User: The target is a bacterial DUF4160 domain-containing protein, and the binder is an antibody Fv.

Target: MPTVLREGPYRFYWYSHEPGEPPHVHVDHGDHSAKFWLRPVALARNIGYSAQDLRRIRRIVEARQQDLLEAWHGYFGSERR

Starting design: VH: QVQLVQSGAEVKKPGASVKVSCKGSGYELTITVRHWVRQAPGQRLEWIGEIKISNGETKYNQKFKGRVTLTVDISASTAYMELSSLRSEDTAVYYCARGYEGTGSLLRIWGQGTLVTVSS VL: DVVMTQSPLSLPVTPGEPASISCRSSQSLVGSDGKTLLNWYLQKPGQSPQLLIYGVSNRFSGVPDRFSGSGSGTDFTLKISRVEAEDVGVYYCMQGLQYPLTFGQGTKVEIK

Structure prediction before any mutation:
């Protein structure tokens, strides 16, 4: 599971094996985990994060959205339409 | 949108060295890789090497072993390629390109190129 | 090194007609994950290379649908269904499977 970004206490990553889904990123901190879609940026799943944490994470994802999309498409290429 | 801006054209004598810069924008992802590719007049594209922006790890084309050094200034989002012991056959346009680790070297974003001319 | 061989090296075309460029690799470009690491680039006169097709058949964002890629293993083809004046330039295939990364010789497409 390659780490694509570390910012603050958060580790952003995706599975090295494409899951057959639209562009997204997972974010972990401690026992907490969330999944965010990248196009558009939206929460997909939350395990343990507070609303305040989710707002912080969303701001990070929005600030990095274009870079994350470019990296996603570079990493997974054409495997998904 | 991300762009790569390279340093200007250089004219060098044989035996000298050249250092080309390649500035990216903003923060870099941990998987960002900067590739270097050259093109001599009328010739095919030739991969020189790559450097991982986050930690400076490199891979080199063995053709250039001992003559090329790739470095990065992480805080400035700038990669450098230094080629030493220049020969006339090193005359080429040198490109940087942006990719990501694990992408099969998908070179999406290219710099504008830097002409390096080696002549006596 | 993986040798990439393109044909033809020069391709004069009539506007509106199809064009086809062949690329052969000296060994399979299929990675351990089953992906085929073959890309196509266009270098227009006086410009940097630009990505057209990645992973054999996938058009990069903004690339017209008249461009298509196909092939498997060691044999690959780029097709332009109807060549336009803006398509002139040198087309390169590239393998991304093994270091060093290697390009084909280029195919110069020009209007005749």
């Amino acid at each position: 599971m390659p780490t694509v970004l570390r910012e603050g206490p958060y580790r952003f990553y995706w599975y090295s094996h494409e899951p057959g889904e639209p562009p997204h990123v997972h974010v972990d901190h401690g026992d907490h985990s969330a999944k965010f879609w990248l196009r558009p940026v939206a929460l997909a799943r939350n395990i343990g994060y507070s609303a305040q944490d989710l707002r912080r994470i969303r701001r990070i994802v929005e600030a990095r959205q274009q870079d994350l999309l470019e990296a996603w498409h570079g990493y997974f290429g054409s495997e998904r339409r | 949108q991300v762009q790569l801006v390279q340093s200007g054209a250089e004219v060098k004598k044989p035996g000298a060295s050249v250092k080309v810069s390649c500035k990216g924008s903003g923060y870099e992802l941990t998987i960002t890789v900067r590739h270097w590719v050259r093109q001599a007049p009328g010739q095919r594209l030739e991969w020189i090497g790559e450097i991982k922006i986050s930690n400076g790890e490199t891979k080199y084309n063995q053709k250039f072993k001992g003559r090329v050094t790739l470095t990065v200034d992480i805080s400035a989002s700038t990669a450098y390629m230094e080629l030493s012991s220049l020969r006339s056959e090193d005359t080429a346009v040198y490109y940087c390109a942006r990719g990501y680790e694990g992408t099969g070297s998908l070179l999406r974003i290219w710099g504008q190129g830097t002409l390096v001319t080696v002549s006596s | 090194d993986v040798v990439m061989t393109q044909s033809p090296l020069s391709l004069p075309v009539t506007p509106g007609e199809p064009a086809s460029i062949s690329c052969r690799s000296s060994q399979s470009l299929v990675g351990s994950d089953g992906k085929t690491l073959l890309n196509w680039y266009l270098q227009k006169p006086g410009q940097s290379p630009q990505l057209l097709i990645y992973g054999v058949s996938n058009r990069f964002s903004g690339v017209p649908d008249r461009f298509s890629g196909s092939g498997s293993g060691t044999d690959f083809t780029l097709k332009i269904s109807r060549v336009e004046a803006e398509d002139v330039g040198v087309y390169y295939c590239m393998q991304g499977l093994q270091y060093p990364l290697t390009f084909g010789q280029g195919t110069k497409v020009e209007i005749k």

Where is the site?

Advisor: It spans the target's strand V4 to E7 and its helix around R64 to F76. Heavy-chain CDR-H1 bridges the two, while CDR-H3 lies along the helix. Numbering is sequential along each chain. Every structure and binding outcome here comes from computation rather than experiment.

User: Any binding penalty from heavy-chain Y27Q?

Advisor: None; it's a predicted bonus, and this becomes the working design. Tyrosine rests against target R64. Glutamine instead hydrogen-bonds to the backbone of target R6, while its own backbone bonds to R64. A slim amide probably suits the strand's exposed backbone better than a ring does.

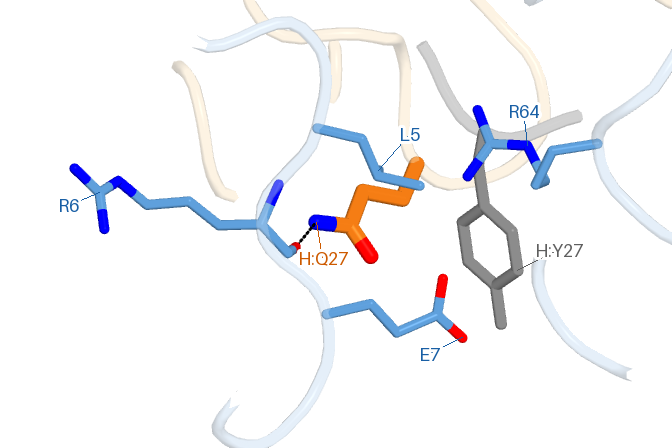
Heavy-chain Y27Q, with the old side chain gray, the new one orange, and target R6 and R64 blue. The close-ups each come from a single predicted structure, whose polar contacts are dashed; only those that persist from model to model count as bonds in the text.

User: Tell me whether heavy-chain I31L/G102S binds better or worse than the working design.

Advisor: Far worse, by prediction, so both mutations are dropped. Beforehand, heavy-chain I31 nestles against target V4, W14 and A71, and heavy-chain G102 grazes target G74 and Y75. Afterwards, the binder cannot be placed reliably. Altered branching or lost glycine flexibility could be responsible.

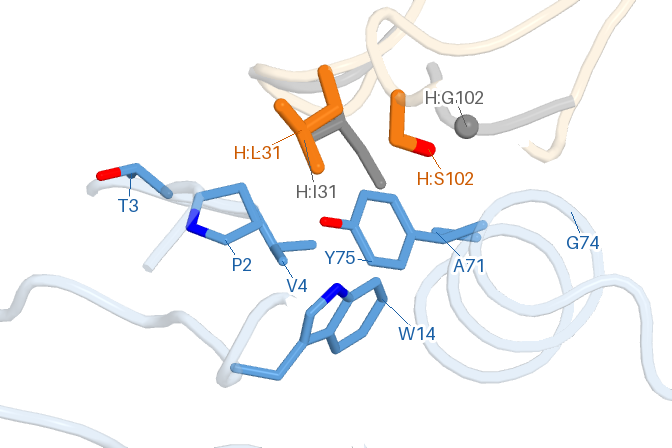
Heavy-chain I31L/G102S beside target V4, W14, A71, G74 and Y75.

User: Does light-chain K35Q tend to improve or spoil binding?

Advisor: It is predicted to spoil it, so lysine stays. Lysine lies against target G77, which glutamine only brushes. Heavy-chain L106 gains contact with target G74, but apparently that cannot make up for losing lysine's reach or charge.

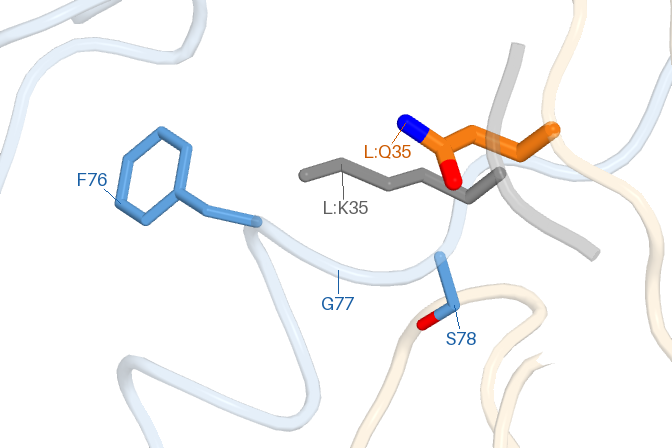
Light-chain K35Q near target F76, G77 and S78.

User: Determine whether binding rises after light-chain Y54N/R59E.

Advisor: No, predicted binding stays flat, and neither mutation is kept. The tyrosine only skims target S78, asparagine makes no lasting contact, and light-chain position 59 makes none with either charge. There seems to be little to lose here.

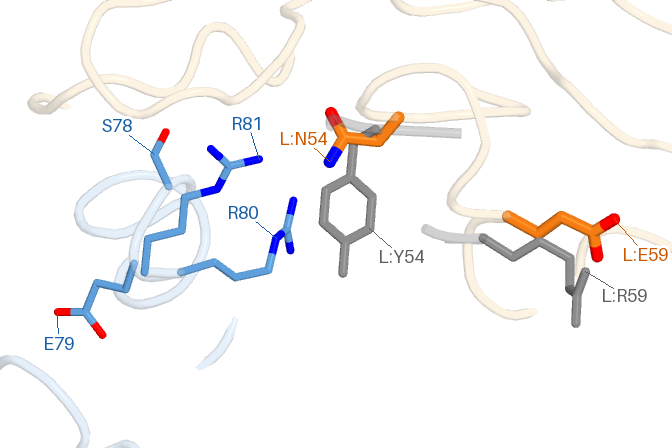
Light-chain Y54N/R59E with target S78 to R81.

User: Any binding penalty from heavy-chain T30E?

Advisor: None predicted, and no bonus either, so threonine stays. Its hydroxyl bonds to the backbone of target T3 and V4. Glutamate gives up those bonds but lies along target T3, V4 and L5, perhaps an even trade. Both keep a backbone-to-backbone bond with target V4.

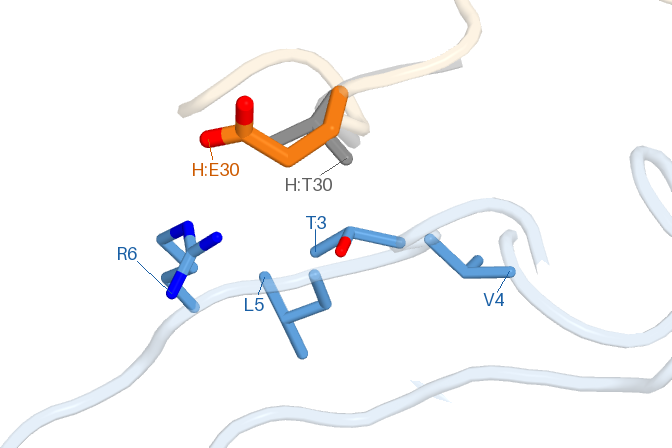
Heavy-chain T30E along target T3 to R6.

User: Does heavy-chain T103K/L106N leave binding better or worse?

Advisor: Better, as modelled, and both join the working design. The backbone bond from heavy-chain position 103 moves from target G74 to Y75, while asparagine gives up leucine's faint contact with target E70 and G74. Target G74 now meets heavy-chain Y100 and bonds backbone to backbone with heavy-chain S105. The loop seems better seated on the helix end, though neither mutation can take sole credit.

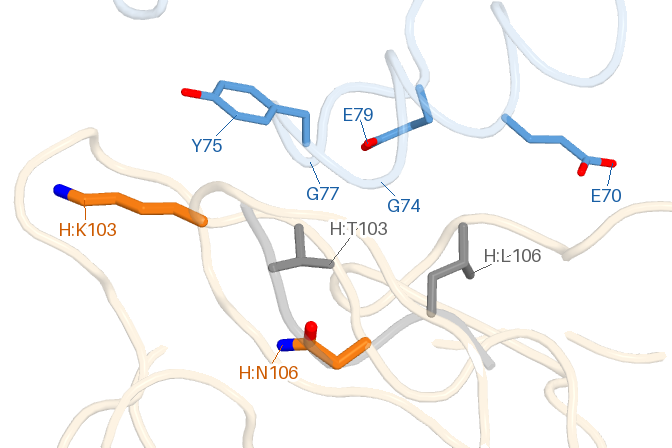
Heavy-chain T103K/L106N near target E70, G74 and Y75.

User: Is heavy-chain L29T likely to improve or spoil binding?

Advisor: It is expected to spoil it, so leucine remains. Leucine fits among target V4, L5, D67 and L68. Threonine keeps V4 and D67 and adds target A71, but misses both leucines. It probably underfills this largely hydrophobic seam. A new salt bridge from light-chain K35 to target E18 and contact between light-chain Y54 and target S78 do not compensate.

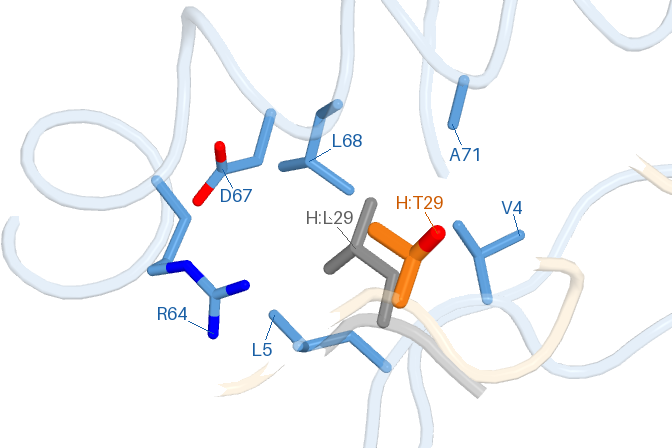
Heavy-chain L29T among target V4, L5, D67, L68 and A71.

User: Determine whether binding rises after heavy-chain K103M/S105L.

Advisor: No, predicted binding falls sharply, and the pair is discarded. The mutated positions lose their backbone bonds to target Y75 and G74; methionine just grazes G74, and leucine leans on it. Heavy-chain G104 also loses its bond to target Y75, and heavy-chain I31 and Y100 lose target W14 and G74, respectively, although heavy-chain R108 gains contact with target E70. Either mutation may be unseating the loop.

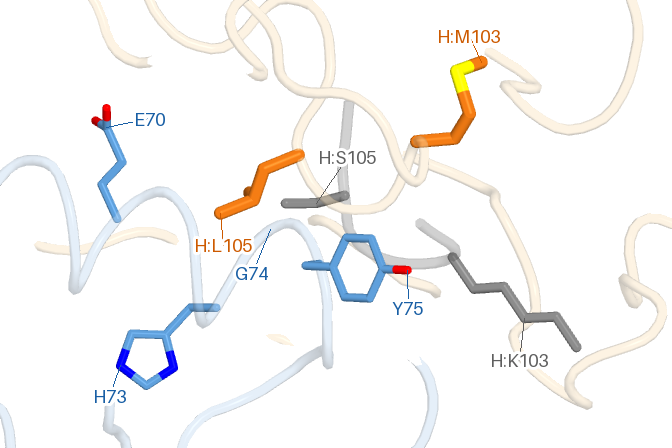
Heavy-chain K103M/S105L beside target H73, G74 and Y75.

User: Any binding penalty from heavy-chain Y100M?

Advisor: Yes, a predicted penalty, so tyrosine is retained. Its ring covers target E70, A71 and G74, whereas methionine reaches only the latter two. The binder shifts, and light-chain K35 gains a salt bridge to target E18. A broad ring may brace this stretch of helix better than a flexible chain.

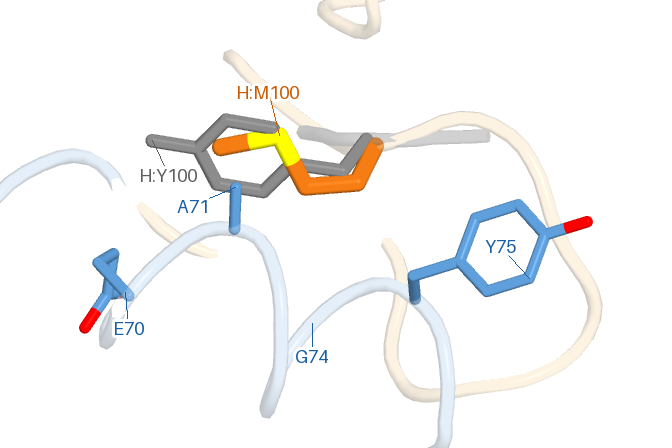
Heavy-chain Y100M against target E70, A71 and G74.

User: Tell me whether heavy-chain T30D/light-chain F60Y leaves binding better or worse.

Advisor: Better in the prediction, and both carry forward. Aspartate keeps the backbone pairing with target V4, trades threonine's side-chain bonds for one to the backbone of target R6, and touches target L5. Heavy-chain I31 now pairs with target V4 too. Where phenylalanine has no lasting contact, tyrosine meets and hydrogen-bonds to target E70, which heavy-chain R108 also settles against. Either site could supply the gain.

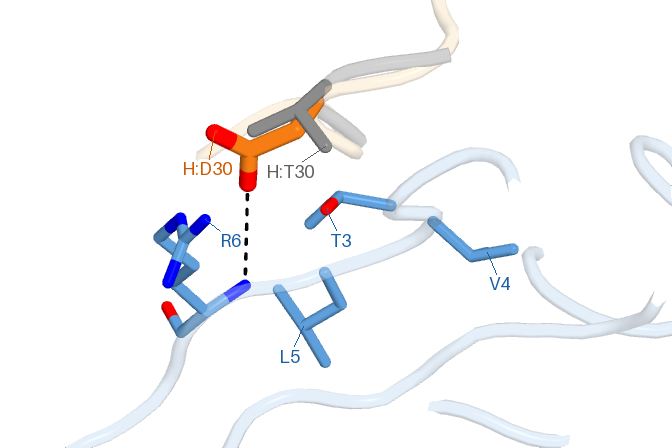
Heavy-chain T30D along target T3 to R6.

User: Does heavy-chain G104I tend to improve or spoil binding?

Advisor: It spoils predicted binding, so glycine stays. Glycine's backbone bonds to target G74 and Y75 give way to isoleucine resting on target G77. Heavy-chain Y100, E101 and R108 lose packing against the helix, though heavy-chain R98 gains a salt bridge to target D67. Having no side chain probably lets the loop approach closely.

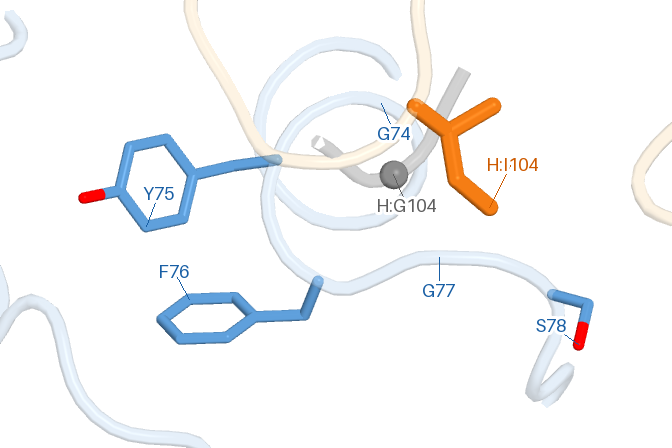
Heavy-chain G104I near target G74, Y75 and G77.

User: Determine whether binding rises after heavy-chain Q27Y/D30E.

Advisor: No, computed binding drops steeply, and the working design stands. Tyrosine keeps the backbone bond to target R64. Glutamate still pairs with target V4 and swaps aspartate's bond to the target R6 backbone for a salt bridge with R6, but heavy-chain I31 loses its strand pairing. The first step suggests tyrosine bears some of the blame; glutamate's share is unclear.

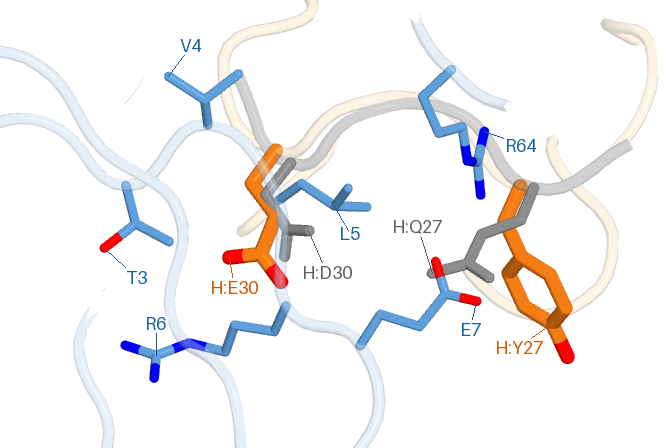
Heavy-chain Q27Y/D30E beside target V4, R6 and R64.

User: Any binding penalty from heavy-chain Y100W/G104N?

Advisor: Yes, a modelled penalty, so neither is adopted. Tryptophan keeps tyrosine's contacts and adds a bond to the backbone of target E70. Asparagine loses glycine's backbone bonds and merely skims the helix end. Heavy-chain S105 loses its bond to target G74, and heavy-chain R108 loses packing. Given heavy-chain G104I, replacing glycine is the likelier cause, but tryptophan is untested alone.

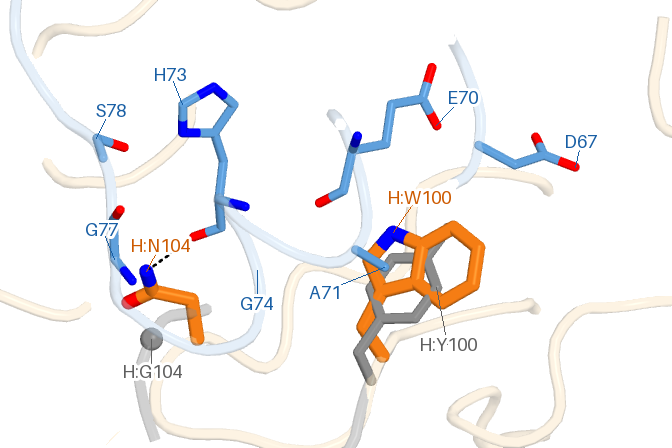
Heavy-chain Y100W/G104N with target E70, A71, H73 and G74.

User: Does heavy-chain Q27W/R108L leave binding better or worse?

Advisor: Much worse, by prediction, and both are rejected. Tryptophan lies against target R64 without glutamine's backbone bond. Arginine spans target E70, H73 and G74 and forms a salt bridge with E70; leucine only contacts E70. Heavy-chain R98 takes over that bridge, but heavy-chain G104 and S105 lose backbone bonds, and heavy-chain Y100 leaves target G74. Lost polar contacts at either site may matter.

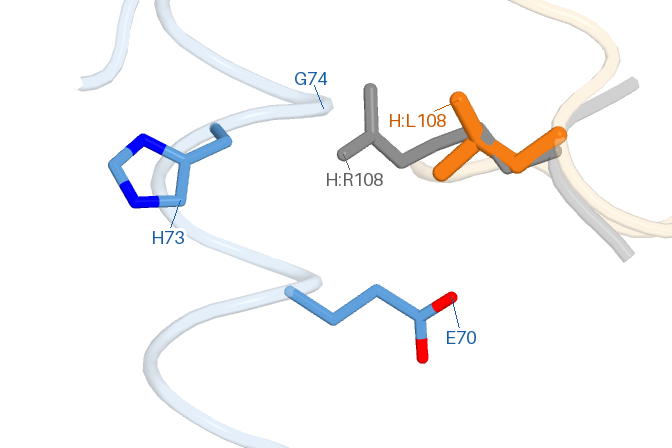
Heavy-chain R108L against target E70, H73 and G74.

User: Is heavy-chain S105V likely to improve or spoil binding?

Advisor: It is predicted to improve it, and valine enters the working design. Serine's backbone bond to target G74 disappears, and valine has no stable target contact. Heavy-chain N106 now bonds to that G74 backbone, while heavy-chain G104 loses its bond to target Y75. These contacts don't clearly explain the gain; valine may influence the loop's shape.

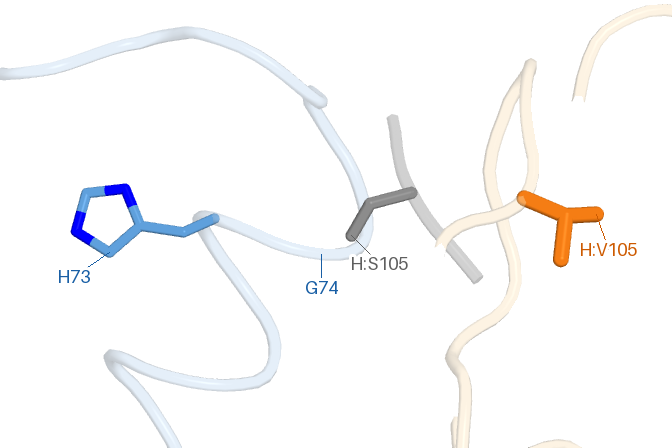
Heavy-chain S105V near target H73 and G74.

User: Determine whether binding rises after heavy-chain I109N.

Advisor: No, predicted binding stays about level, so isoleucine remains. Both residues only brush target E70. Heavy-chain R108 gains a salt bridge to target E79, and light-chain K35 and Y54 reach target F76 and E79, respectively, while heavy-chain Y100 loses target G74. These changes may cancel out.

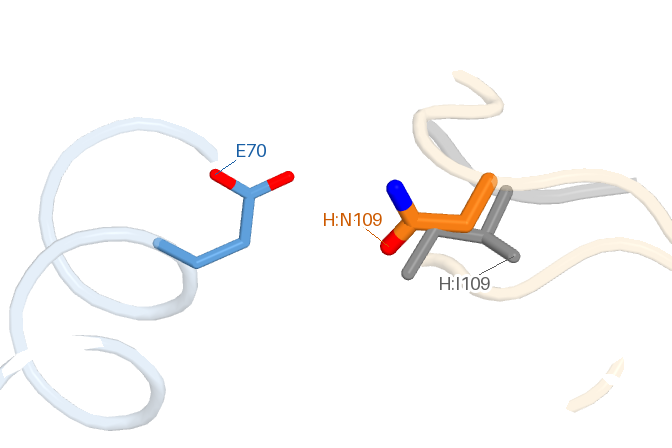
Heavy-chain I109N beside target E70.

User: Which design is best overall?

Advisor: The one with heavy-chain Y27Q/T30D/T103K/S105V/L106N and light-chain F60Y. It is predicted to bind far better than the start, with a confidently modelled interface.

Final design: VH: QVQLVQSGAEVKKPGASVKVSCKGSGQELDITVRHWVRQAPGQRLEWIGEIKISNGETKYNQKFKGRVTLTVDISASTAYMELSSLRSEDTAVYYCARGYEGKGVNLRIWGQGTLVTVSS VL: DVVMTQSPLSLPVTPGEPASISCRSSQSLVGSDGKTLLNWYLQKPGQSPQLLIYGVSNRYSGVPDRFSGSGSGTDFTLKISRVEAEDVGVYYCMQGLQYPLTFGQGTKVEIK

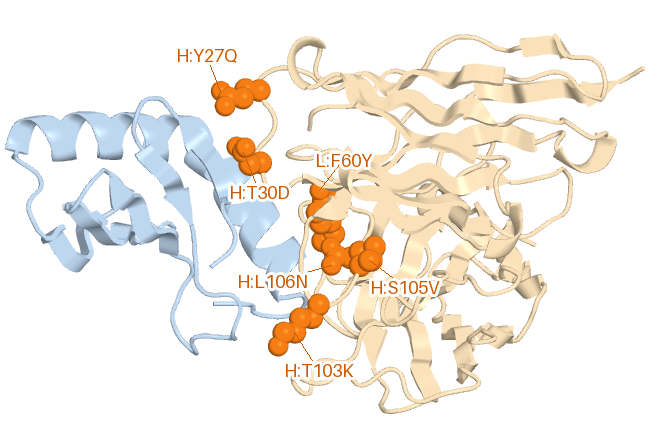
The whole final complex, with the target pale blue, the binder pale orange, and side chains that differ from the start as orange spheres.

User: What does this target want from a binder?

Advisor: Along the strand, the predictions favor hydrogen bonds to the target's backbone, made by heavy-chain Q27 and D30. Beside these, they favor hydrophobic side chains: heavy-chain L29 between strand and helix, and heavy-chain I31 against target V4 and W14.

On the helix, they favor a ring at heavy-chain Y100, with positively charged heavy-chain R108 and hydrogen-bonding light-chain Y60 around target E70. At its end, they favor a close-fitting loop of heavy-chain K103, G104, V105 and N106, while the long, positive light-chain K35 reaches target E18 and S78. Heavy-chain D30, K103 and N106 and light-chain Y60 improve predicted binding only as tested, in pairs.

The predictions argue against aromatics at heavy-chain 27, a small polar residue at heavy-chain 29, and replacing heavy-chain G104. Heavy-chain I31L/G102S, K103M/S105L and Q27W/R108L are also combinations to avoid.